# Mutating a minibinder against a DUF3788 protein

A phenylalanine on a surface loop marks the binding site of this target, a DUF3788 domain-containing protein from Bacillota. Nearby strands contribute a tryptophan and two tyrosines, and several charged side chains lie among these rings.

Target sequence: MMEEANRLTDKMCKPTEQQIQEFIGPAGVQRLEKFEVSLDQHYDLKRELRFPFGRQDGWGYRYAHKKSLLCYVFFEEGGIACTLSINDKGAPKVEAMLDQLQPHIQALWRNRYPCGKQGGWLHPKIKTDEDLNDIIALLAIKVSPKKS

Starting minibinder, 94 residues: QKLLSDDEFEIIIREFLKNNPDTKNSMEVAFEQFAKFLKRKYGIVFPDDEEGLEDASDGNVVLSEYRLRRLQHSFADLYDEIFGGDEDEEEEEQ

Co-folded model of the target and the binder:
Amino acid sequence: MMEEANRLTDKMCKPTEQQIQEFIGPAGVQRLEKFEVSLDQHYDLKRELRFPFGRQDGWGYRYAHKKSLLCYVFFEEGGIACTLSINDKGAPKVEAMLDQLQPHIQALWRNRYPCGKQGGWLHPKIKTDEDLNDIIALLAIKVSPKKS
Amino acid sequence: QKLLSDDEFEIIIREFLKNNPDTKNSMEVAFEQFAKFLKRKYGIVFPDDEEGLEDASDGNVVLSEYRLRRLQHSFADLYDEIFGGDEDEEEEEQ
């Protein structure tokens, strides 16, 4: 049975930072902060609050390196989820390192939402430090780290 | 009557974005304009379009929730490719 967490799906109700923190909870806040610190170490990070894909995904933060999209983080009750894409140039690079990722991330790749011929979108939850590490490895394929 | 394939949507999205560069870094606005374009030119409506759901008898094709989510993701990817790539030119050494 697939687990779906509640999201902030009312486009007309833009959440404040306090509302986001209360919704994702202390564990969600900690994971978000760790994720942002890690991204900032590798990228010239820009963050914007957006409603990019409609009611199924809801409100989230768009993260970019300058103008290049890195990923989105969507707010869930008690946590956060990442949404990222890998294009056709990146897909073979993911395949080359796929066995280095956790099994559930490998499964997300195999069942990716197709975009282009080989690429696609992944929707990993961010529950552990290992999830963060896998997501950052995938983002490095999408956008080469500039620093450290 | 016929749904467009994923490849056909990609072509249409690319042409739409090239012909409508005036959206100022707002993918949400660009997608809203694209939705109107699809309805007008192809008779394709989204499942959350209240008017389209009530007026589907005119030969309009309603996308499933699954097809809509795939379309939104394809649009976002191509939007980023076309409008977000200016600073990525430095990374094309490989």

All structures and binding effects here come from computation, and only experiments could confirm them.

The starting binder meets the target mainly through helix 4. Its Q72, H73 and A76 rest against that phenylalanine, target F53, while its H73, A76 and D77 touch target W121. Binder R69 pairs with target D57, and binder D80 with target R62. Helix 2 and the acidic tail add a few contacts. Each step mutates the working design, meaning the best one so far, and is judged against it.

Step 1. Q72→L and H73→Y, neighbours on binder helix 4, improve predicted binding. Leucine gives up the glutamine's hydrogen bond to the backbone of target F53 but stays against that residue, a natural partner for a nonpolar side chain. Tyrosine keeps the histidine's packing with target F53, W121 and H123, adds Y113, and hydrogen-bonds to D57 in place of H123. The binder shifts, losing helix 2 contacts with target P52 and K11. A better fit among the rings plausibly outweighs those losses, though neither mutation can be credited alone. Both enter the working design.

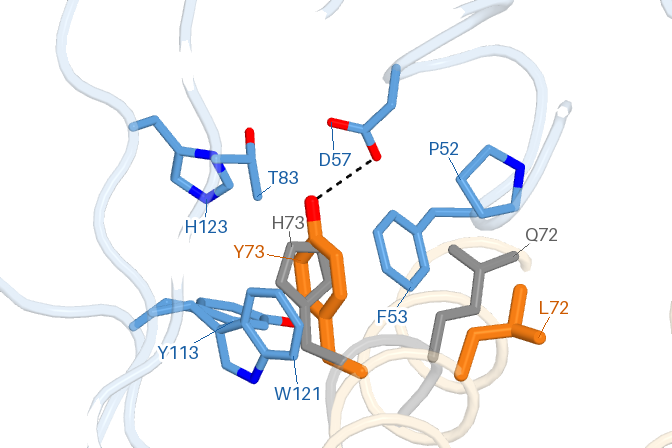
H73→Y and Q72→L near target F53, D57, Y113, W121 and H123, with old side chains gray, new ones orange and target residues blue. Each close-up shows one of several predicted models, with close polar atoms joined by dashes; the text follows the consensus of the predictions, so the two can differ.

Step 2. With E65→L and Y73→W in helix 4 and D86→E in the tail, predicted affinity decreases sharply. The variant cannot be placed reliably on the target, so only the old contacts offer clues. Leucine cannot replace the salt bridge from binder E65 to target R55, and tryptophan lacks the hydroxyl that binder Y73 offers target D57. Binder D86 only grazes the target, making it a less likely cause.

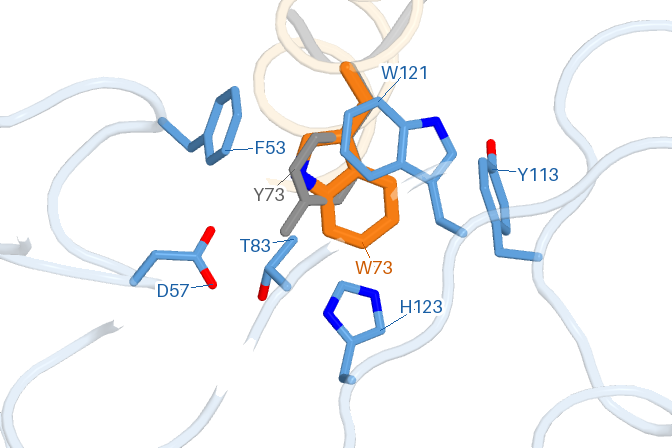
Y73→W among target F53, D57, Y113, W121 and H123.

Step 3. N25→D, in a binder loop, leaves predicted binding essentially unchanged. Neither the amide nor the acid makes a lasting contact with the target, so the added charge seems to have little to act on. The working design keeps N25.

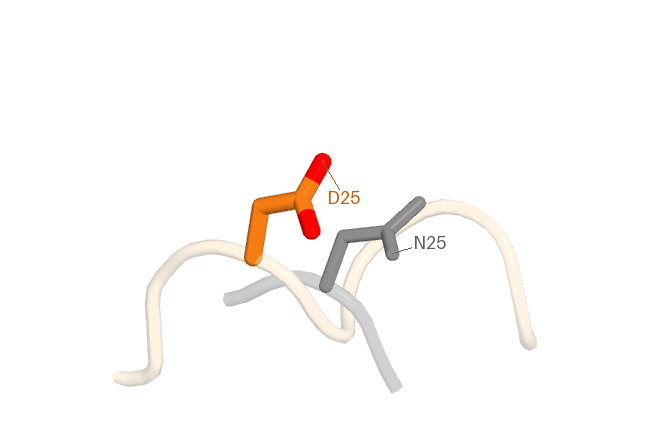
N25→D, with no target residue near enough to be drawn.

Step 4. The combination of E28→F in helix 2, R69→L in helix 4 and E89→K in the tail is predicted to bind much worse. In the working design, E28 pairs with target R50, and R69 both pairs with target D57 and hydrogen-bonds to target Q56. Binder E89 has no regular partner. No dependable model of the new complex emerges, but replacing two paired charges with nonpolar side chains is a likely cost.

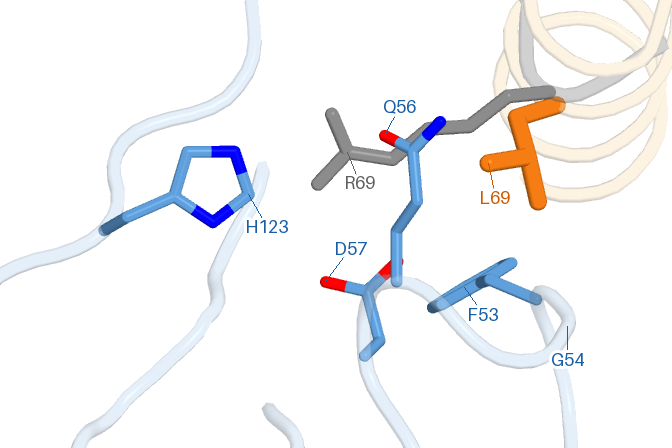
R69→L, overlaid on the earlier pose, near target F53, Q56, D57 and H123.

Step 5. D80→K in helix 4 and E87→L in the tail greatly reduce predicted binding. Binder D80 lies against target L69 and hydrogen-bonds to its backbone, whereas binder E87 just brushes target S68. The variant's position is uncertain. This edge of the target is rich in basic residues, including R62, K67 and K142, so an incoming lysine may well be repelled.

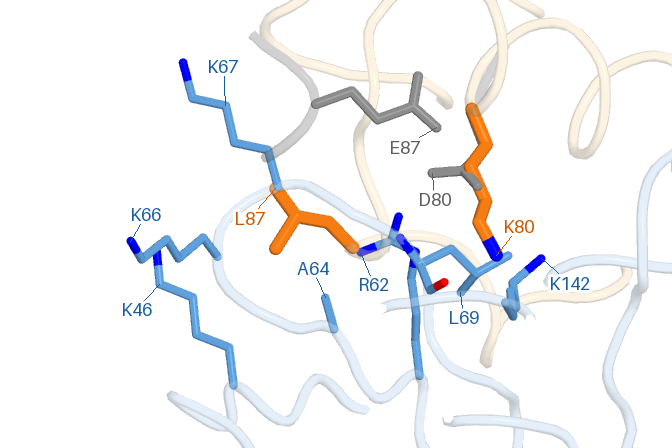
D80→K and E87→L, overlaid on the earlier pose, near target R62, K66, K67, L69 and K142.

Step 6. After D77→S alone, in helix 4, predicted affinity increases greatly. The aspartate hydrogen-bonds to target S85 and touches C115 and W121, while serine retains only the W121 contact. Elsewhere, binder E10 gains a hydrogen bond to the backbone of target G116. One reading is that stripping water from a carboxylate beside these nonpolar side chains costs more than its hydrogen bond repays, a penalty that a small neutral residue eases. S77 joins the working design.

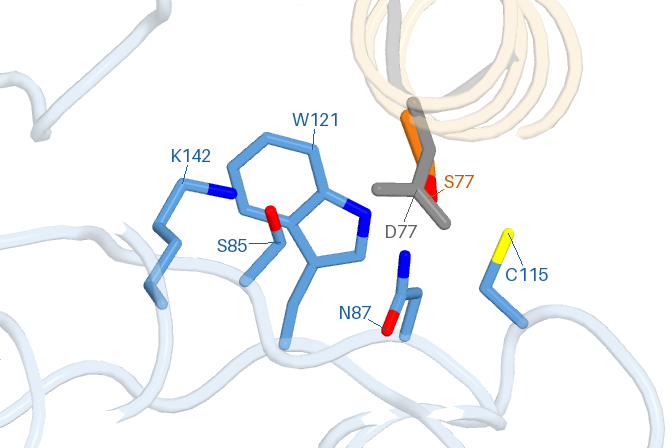
D77→S beside target S85, N87, C115, W121 and K142.

Step 7. E65→R, L72→F and E81→P, all in helix 4, reduce predicted binding severely. There is no trustworthy bound structure, and each mutation is suspect. Arginine puts a positive charge where binder E65 pairs with target R55, and phenylalanine adds bulk where binder L72 meets target F53. Binder E81 hardly reaches target N87, but proline lacks a backbone amide hydrogen and could disturb the helix itself.

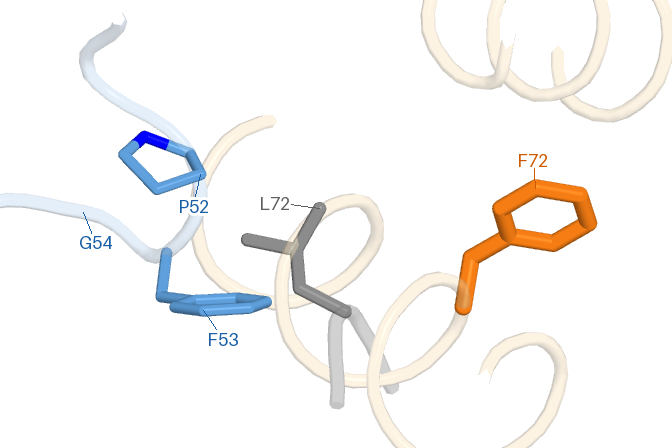
L72→F, overlaid on the earlier pose, next to target P52, F53 and G54.

Step 8. G84→V, in the loop after helix 4, makes the predicted binding much worse. Glycine only skims target K67 and S68, while valine settles against S68. Elsewhere, binder E10 loses its bond to target G116, and binder E28 comes near the like-charged target E48. Glycine can adopt backbone angles that branched valine resists, so the cost may lie in the shape of the loop, despite the added contact.

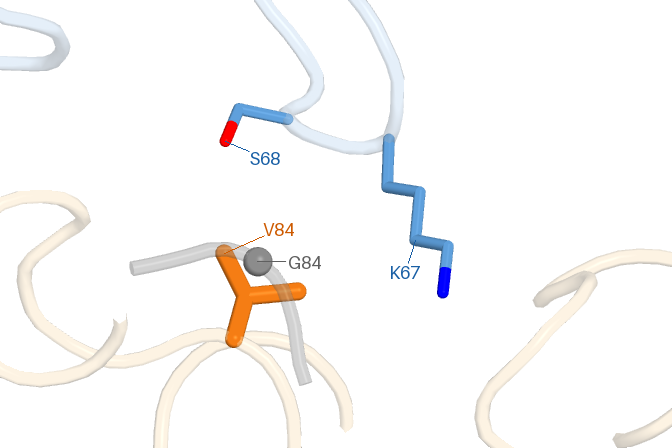
G84→V beside target K67 and S68.

Step 9. Predicted affinity falls steeply with R70→Q, A76→D and D80→E in helix 4. The binder moves, and its Q70 hydrogen-bonds to target Y113 where arginine bonds to the backbone of target P114. Binder D76 keeps target F53 but exchanges W121 for a hydrogen bond to Y72. Binder E80 still holds target L69 but loses the salt bridge that D80 now makes to target K142. That loss may matter, although the three effects cannot be separated here.

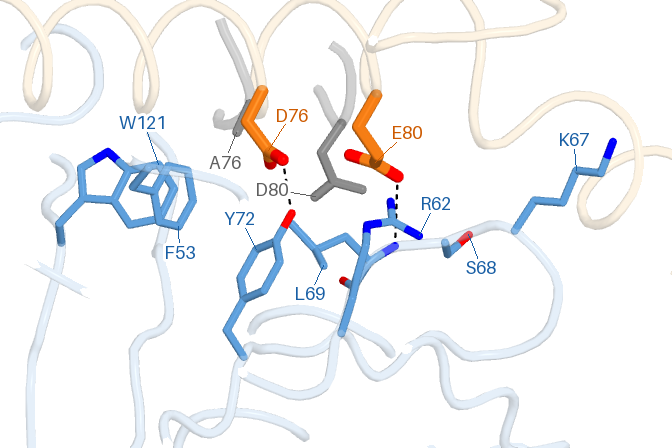
D80→E and A76→D near target F53, R62, L69, Y72 and W121.

Step 10. E28→R in helix 2, with E65→D and L72→Q in helix 4, strongly reduces predicted binding. Reversing the charge at binder position 28 removes its salt bridge to target R50. Binder D65 keeps its charge but is apparently too short to pair with target R55. The restored Q72 still touches target F53, without the backbone hydrogen bond it has in the starting design. Any of these could contribute.

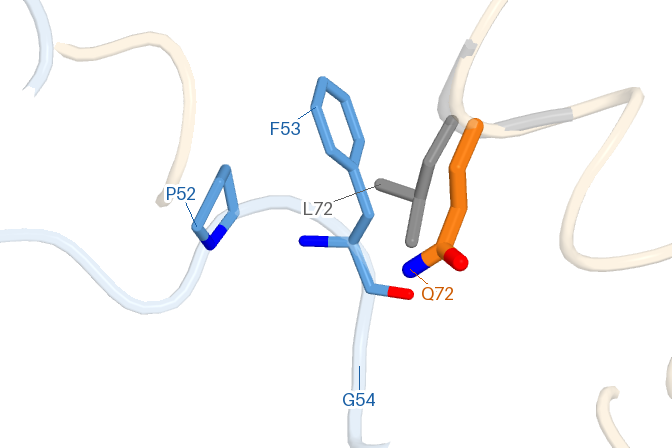
L72→Q next to target P52, F53 and G54.

Step 11. The single helix 4 mutation L72→M is predicted to bind far worse. Methionine touches target F53 just as leucine does, and binder D48 even gains a salt bridge to target R55, so the contacts do not explain the result. Possibly the branched leucine fits the ring better, or gives up less freedom on binding than flexible methionine.

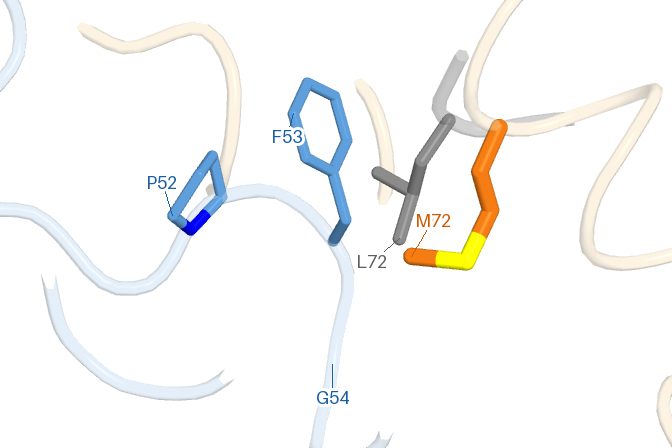
L72→M next to target P52, F53 and G54.

Step 12. Y73→W in helix 4, with G84→S and E87→D in the tail, brings a large decrease in predicted affinity. Tryptophan stays among target F53, Y113, W121 and H123, but loses the T83 contact and the hydrogen bonds to D57 and W121. Binder S84 gains a backbone hydrogen bond to target S68, and binder D87 finds no stable partner. The binder also shifts, breaking its salt bridges to target R55 and K142. Either the larger ring or the loss of glycine could be displacing it.

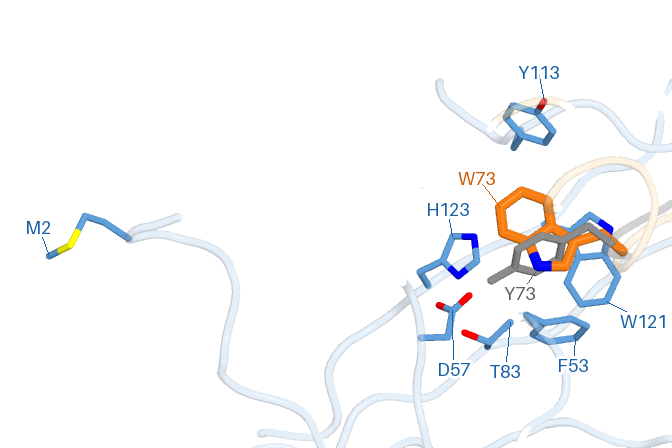
Y73→W with target F53, D57, T83, Y113, W121 and H123.

Step 13. D80→E on its own, in helix 4, reduces predicted binding markedly. Glutamate keeps the contact with target L69 and the salt bridge to K142, but the hydrogen bond to the L69 backbone disappears and the binder repositions. Since the charge is the same, the extra methylene group is the likely problem. This mutation could also account for much of the loss in step 9.

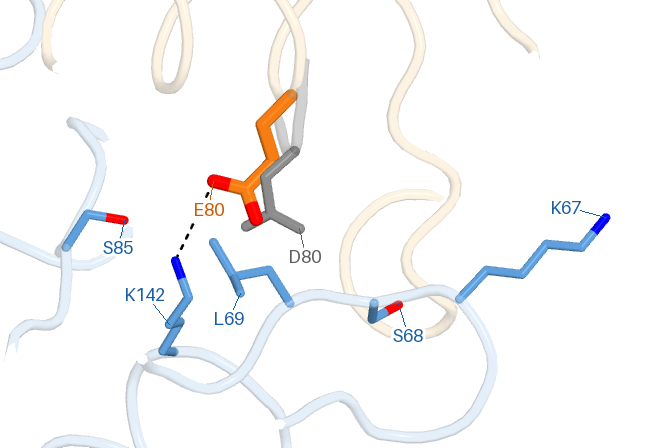
D80→E near target K67, S68, L69, S85 and K142.

Step 14. When E65→K accompanies Y73→W in helix 4, predicted affinity decreases sharply. The binding arrangement is too uncertain to read new contacts from. Lysine would face target R55 with a like charge, and tryptophan again removes the hydroxyl that serves target D57. Every variant carrying W73 fares badly, but each has other mutations, so the tryptophan's own share is unknown.

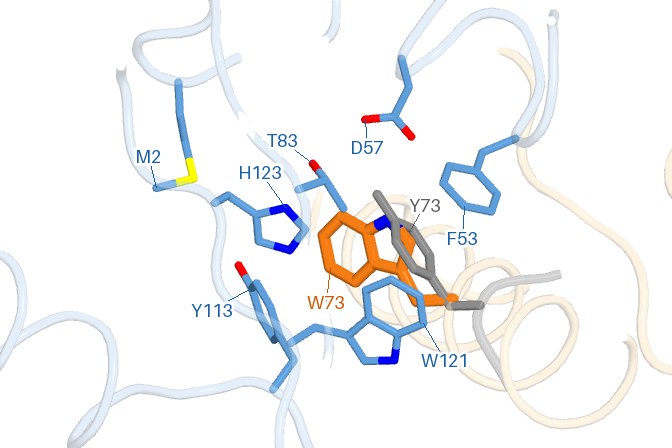
Y73→W surrounded by target F53, D57, Y113, W121 and H123.

Step 15. E65→P and D80→E in helix 4, plus D88→E in the tail, are predicted to bind much worse. Proline trades the salt bridge with target R55 for a backbone hydrogen bond to Q56. In the shifted complex, binder E80 keeps target K142 but leaves L69 for S85. Binder position 88 has no lasting contact either way. As in steps 9 and 13, glutamate fails to hold the target's L69 backbone and K142 together.

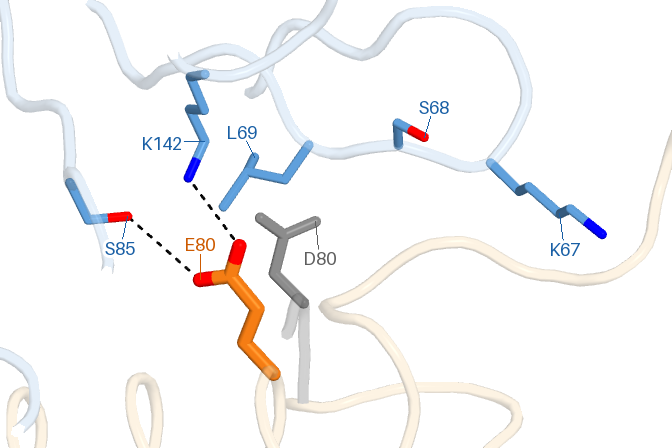
D80→E with target S68, L69, S85 and K142.

Step 16. With E28→D in helix 2, A76→E in helix 4 and D88→S in the tail, predicted affinity increases. Binder D28 preserves the salt bridge to target R50, and position 88 remains unengaged. Where alanine touches target F53 and W121, glutamate lies along F53, L69 and Y72, hydrogen-bonds to Y72 and pairs with R62. That makes E76 the likeliest source of the gain, though it is not tested alone. The bond from binder E10 to target G116 is lost, as are some contacts with target W121, suggesting that these are dispensable. All three mutations are carried forward.

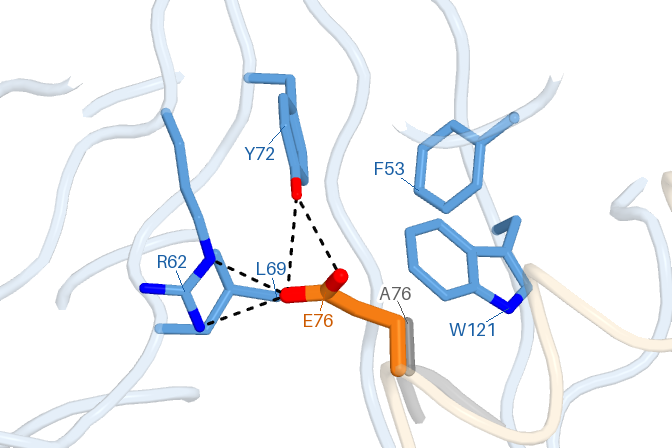
A76→E among target F53, R62, L69, Y72 and W121.

Step 17. Y73→L, alone in helix 4, reduces predicted binding. Leucine keeps contact with target F53 and W121 and picks up Y113, but loses H123 and the hydrogen bond to D57. Nonpolar bulk therefore seems to do only part of the job, with tyrosine's ring and hydroxyl supplying the rest. The working design retains Y73.

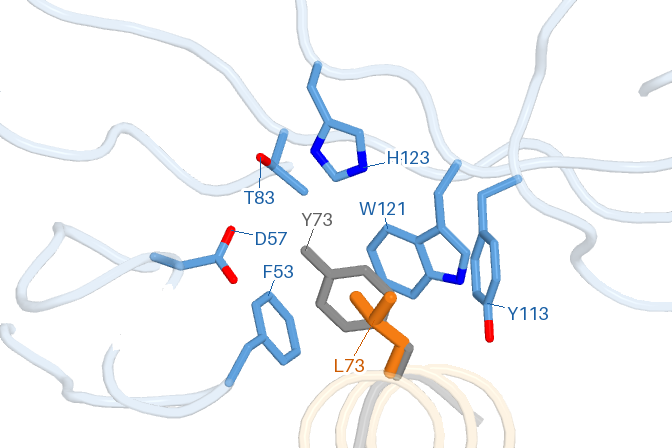
Y73→L among target F53, D57, Y113, W121 and H123.

Step 18. F46→L in a binder loop, with R70→K and D80→Q in helix 4, lowers predicted affinity greatly. Lysine stays against target Y113 but loses the arginine's hydrogen bond to it. Glutamine keeps both interactions with target L69 but, being neutral, cannot form the salt bridge to K142. Binder E76 also loses touch with target F53. The missing charge is a plausible cause, although binder F46, which has no steady partner on the target, might matter to the fold.

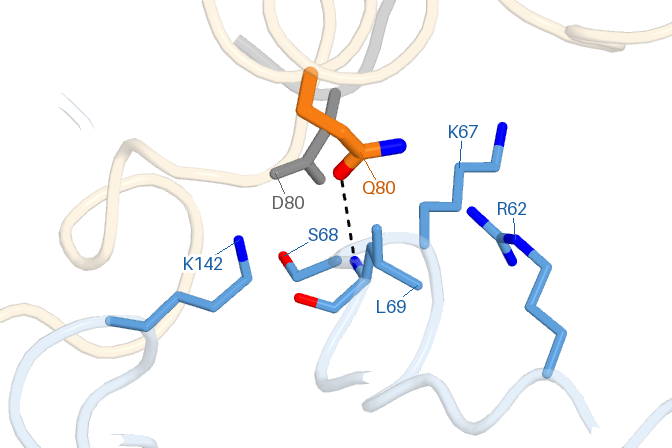
D80→Q near target R62, K67, S68, L69 and K142.

The best design overall is the one from step 16, carrying E28→D, Q72→L, H73→Y, A76→E, D77→S and D88→S. It is predicted to bind far better than the starting design, and its interface is modelled with confidence.

Final sequence: QKLLSDDEFEIIIREFLKNNPDTKNSMDVAFEQFAKFLKRKYGIVFPDDEEGLEDASDGNVVLSEYRLRRLLYSFESLYDEIFGGDESEEEEEQ

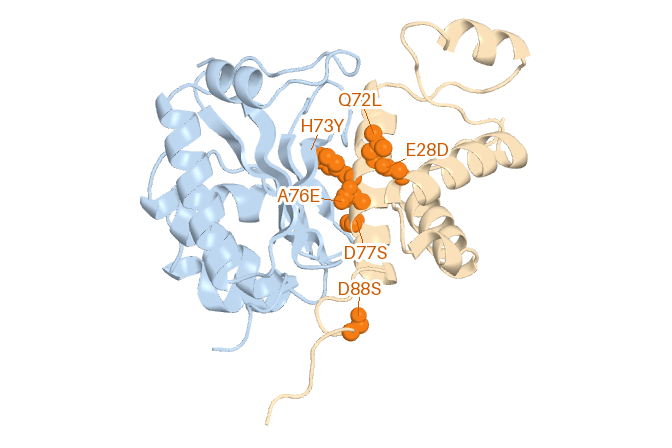
The whole final complex, with the target pale blue, the binder pale orange and side chains that differ from the start as orange spheres.

## What this target wants from a binder

The predictions favor a helix that covers the target's aromatic residues and meets the charges around them. At the centre, they favor leucine at binder position 72 against target F53, and tyrosine at 73 to sit among target F53, W121 and H123 while bonding to D57. Glutamate at binder position 76 appears suited to reaching target R62 and Y72, and small, neutral serine is strongly preferred to aspartate at 77.

Around that centre, the favored binder has aspartate at 80, with the length and charge to engage both the backbone of target L69 and the side chain of K142. It also keeps E65 for target R55, R69 for target D57, R70 for target Y113 and an acid at 28 for target R50, though the evidence for these four comes from combined mutations.

The clearest things to avoid, each predicted to weaken binding by itself, are methionine at binder position 72, leucine at 73, glutamate at 80 and valine in place of G84. Tryptophan at 73, prolines in helix 4 and reversals of paired charges are also disfavored, but only ever appear alongside other changes. At this site, even a swap that preserves charge or nonpolar character can greatly reduce predicted affinity.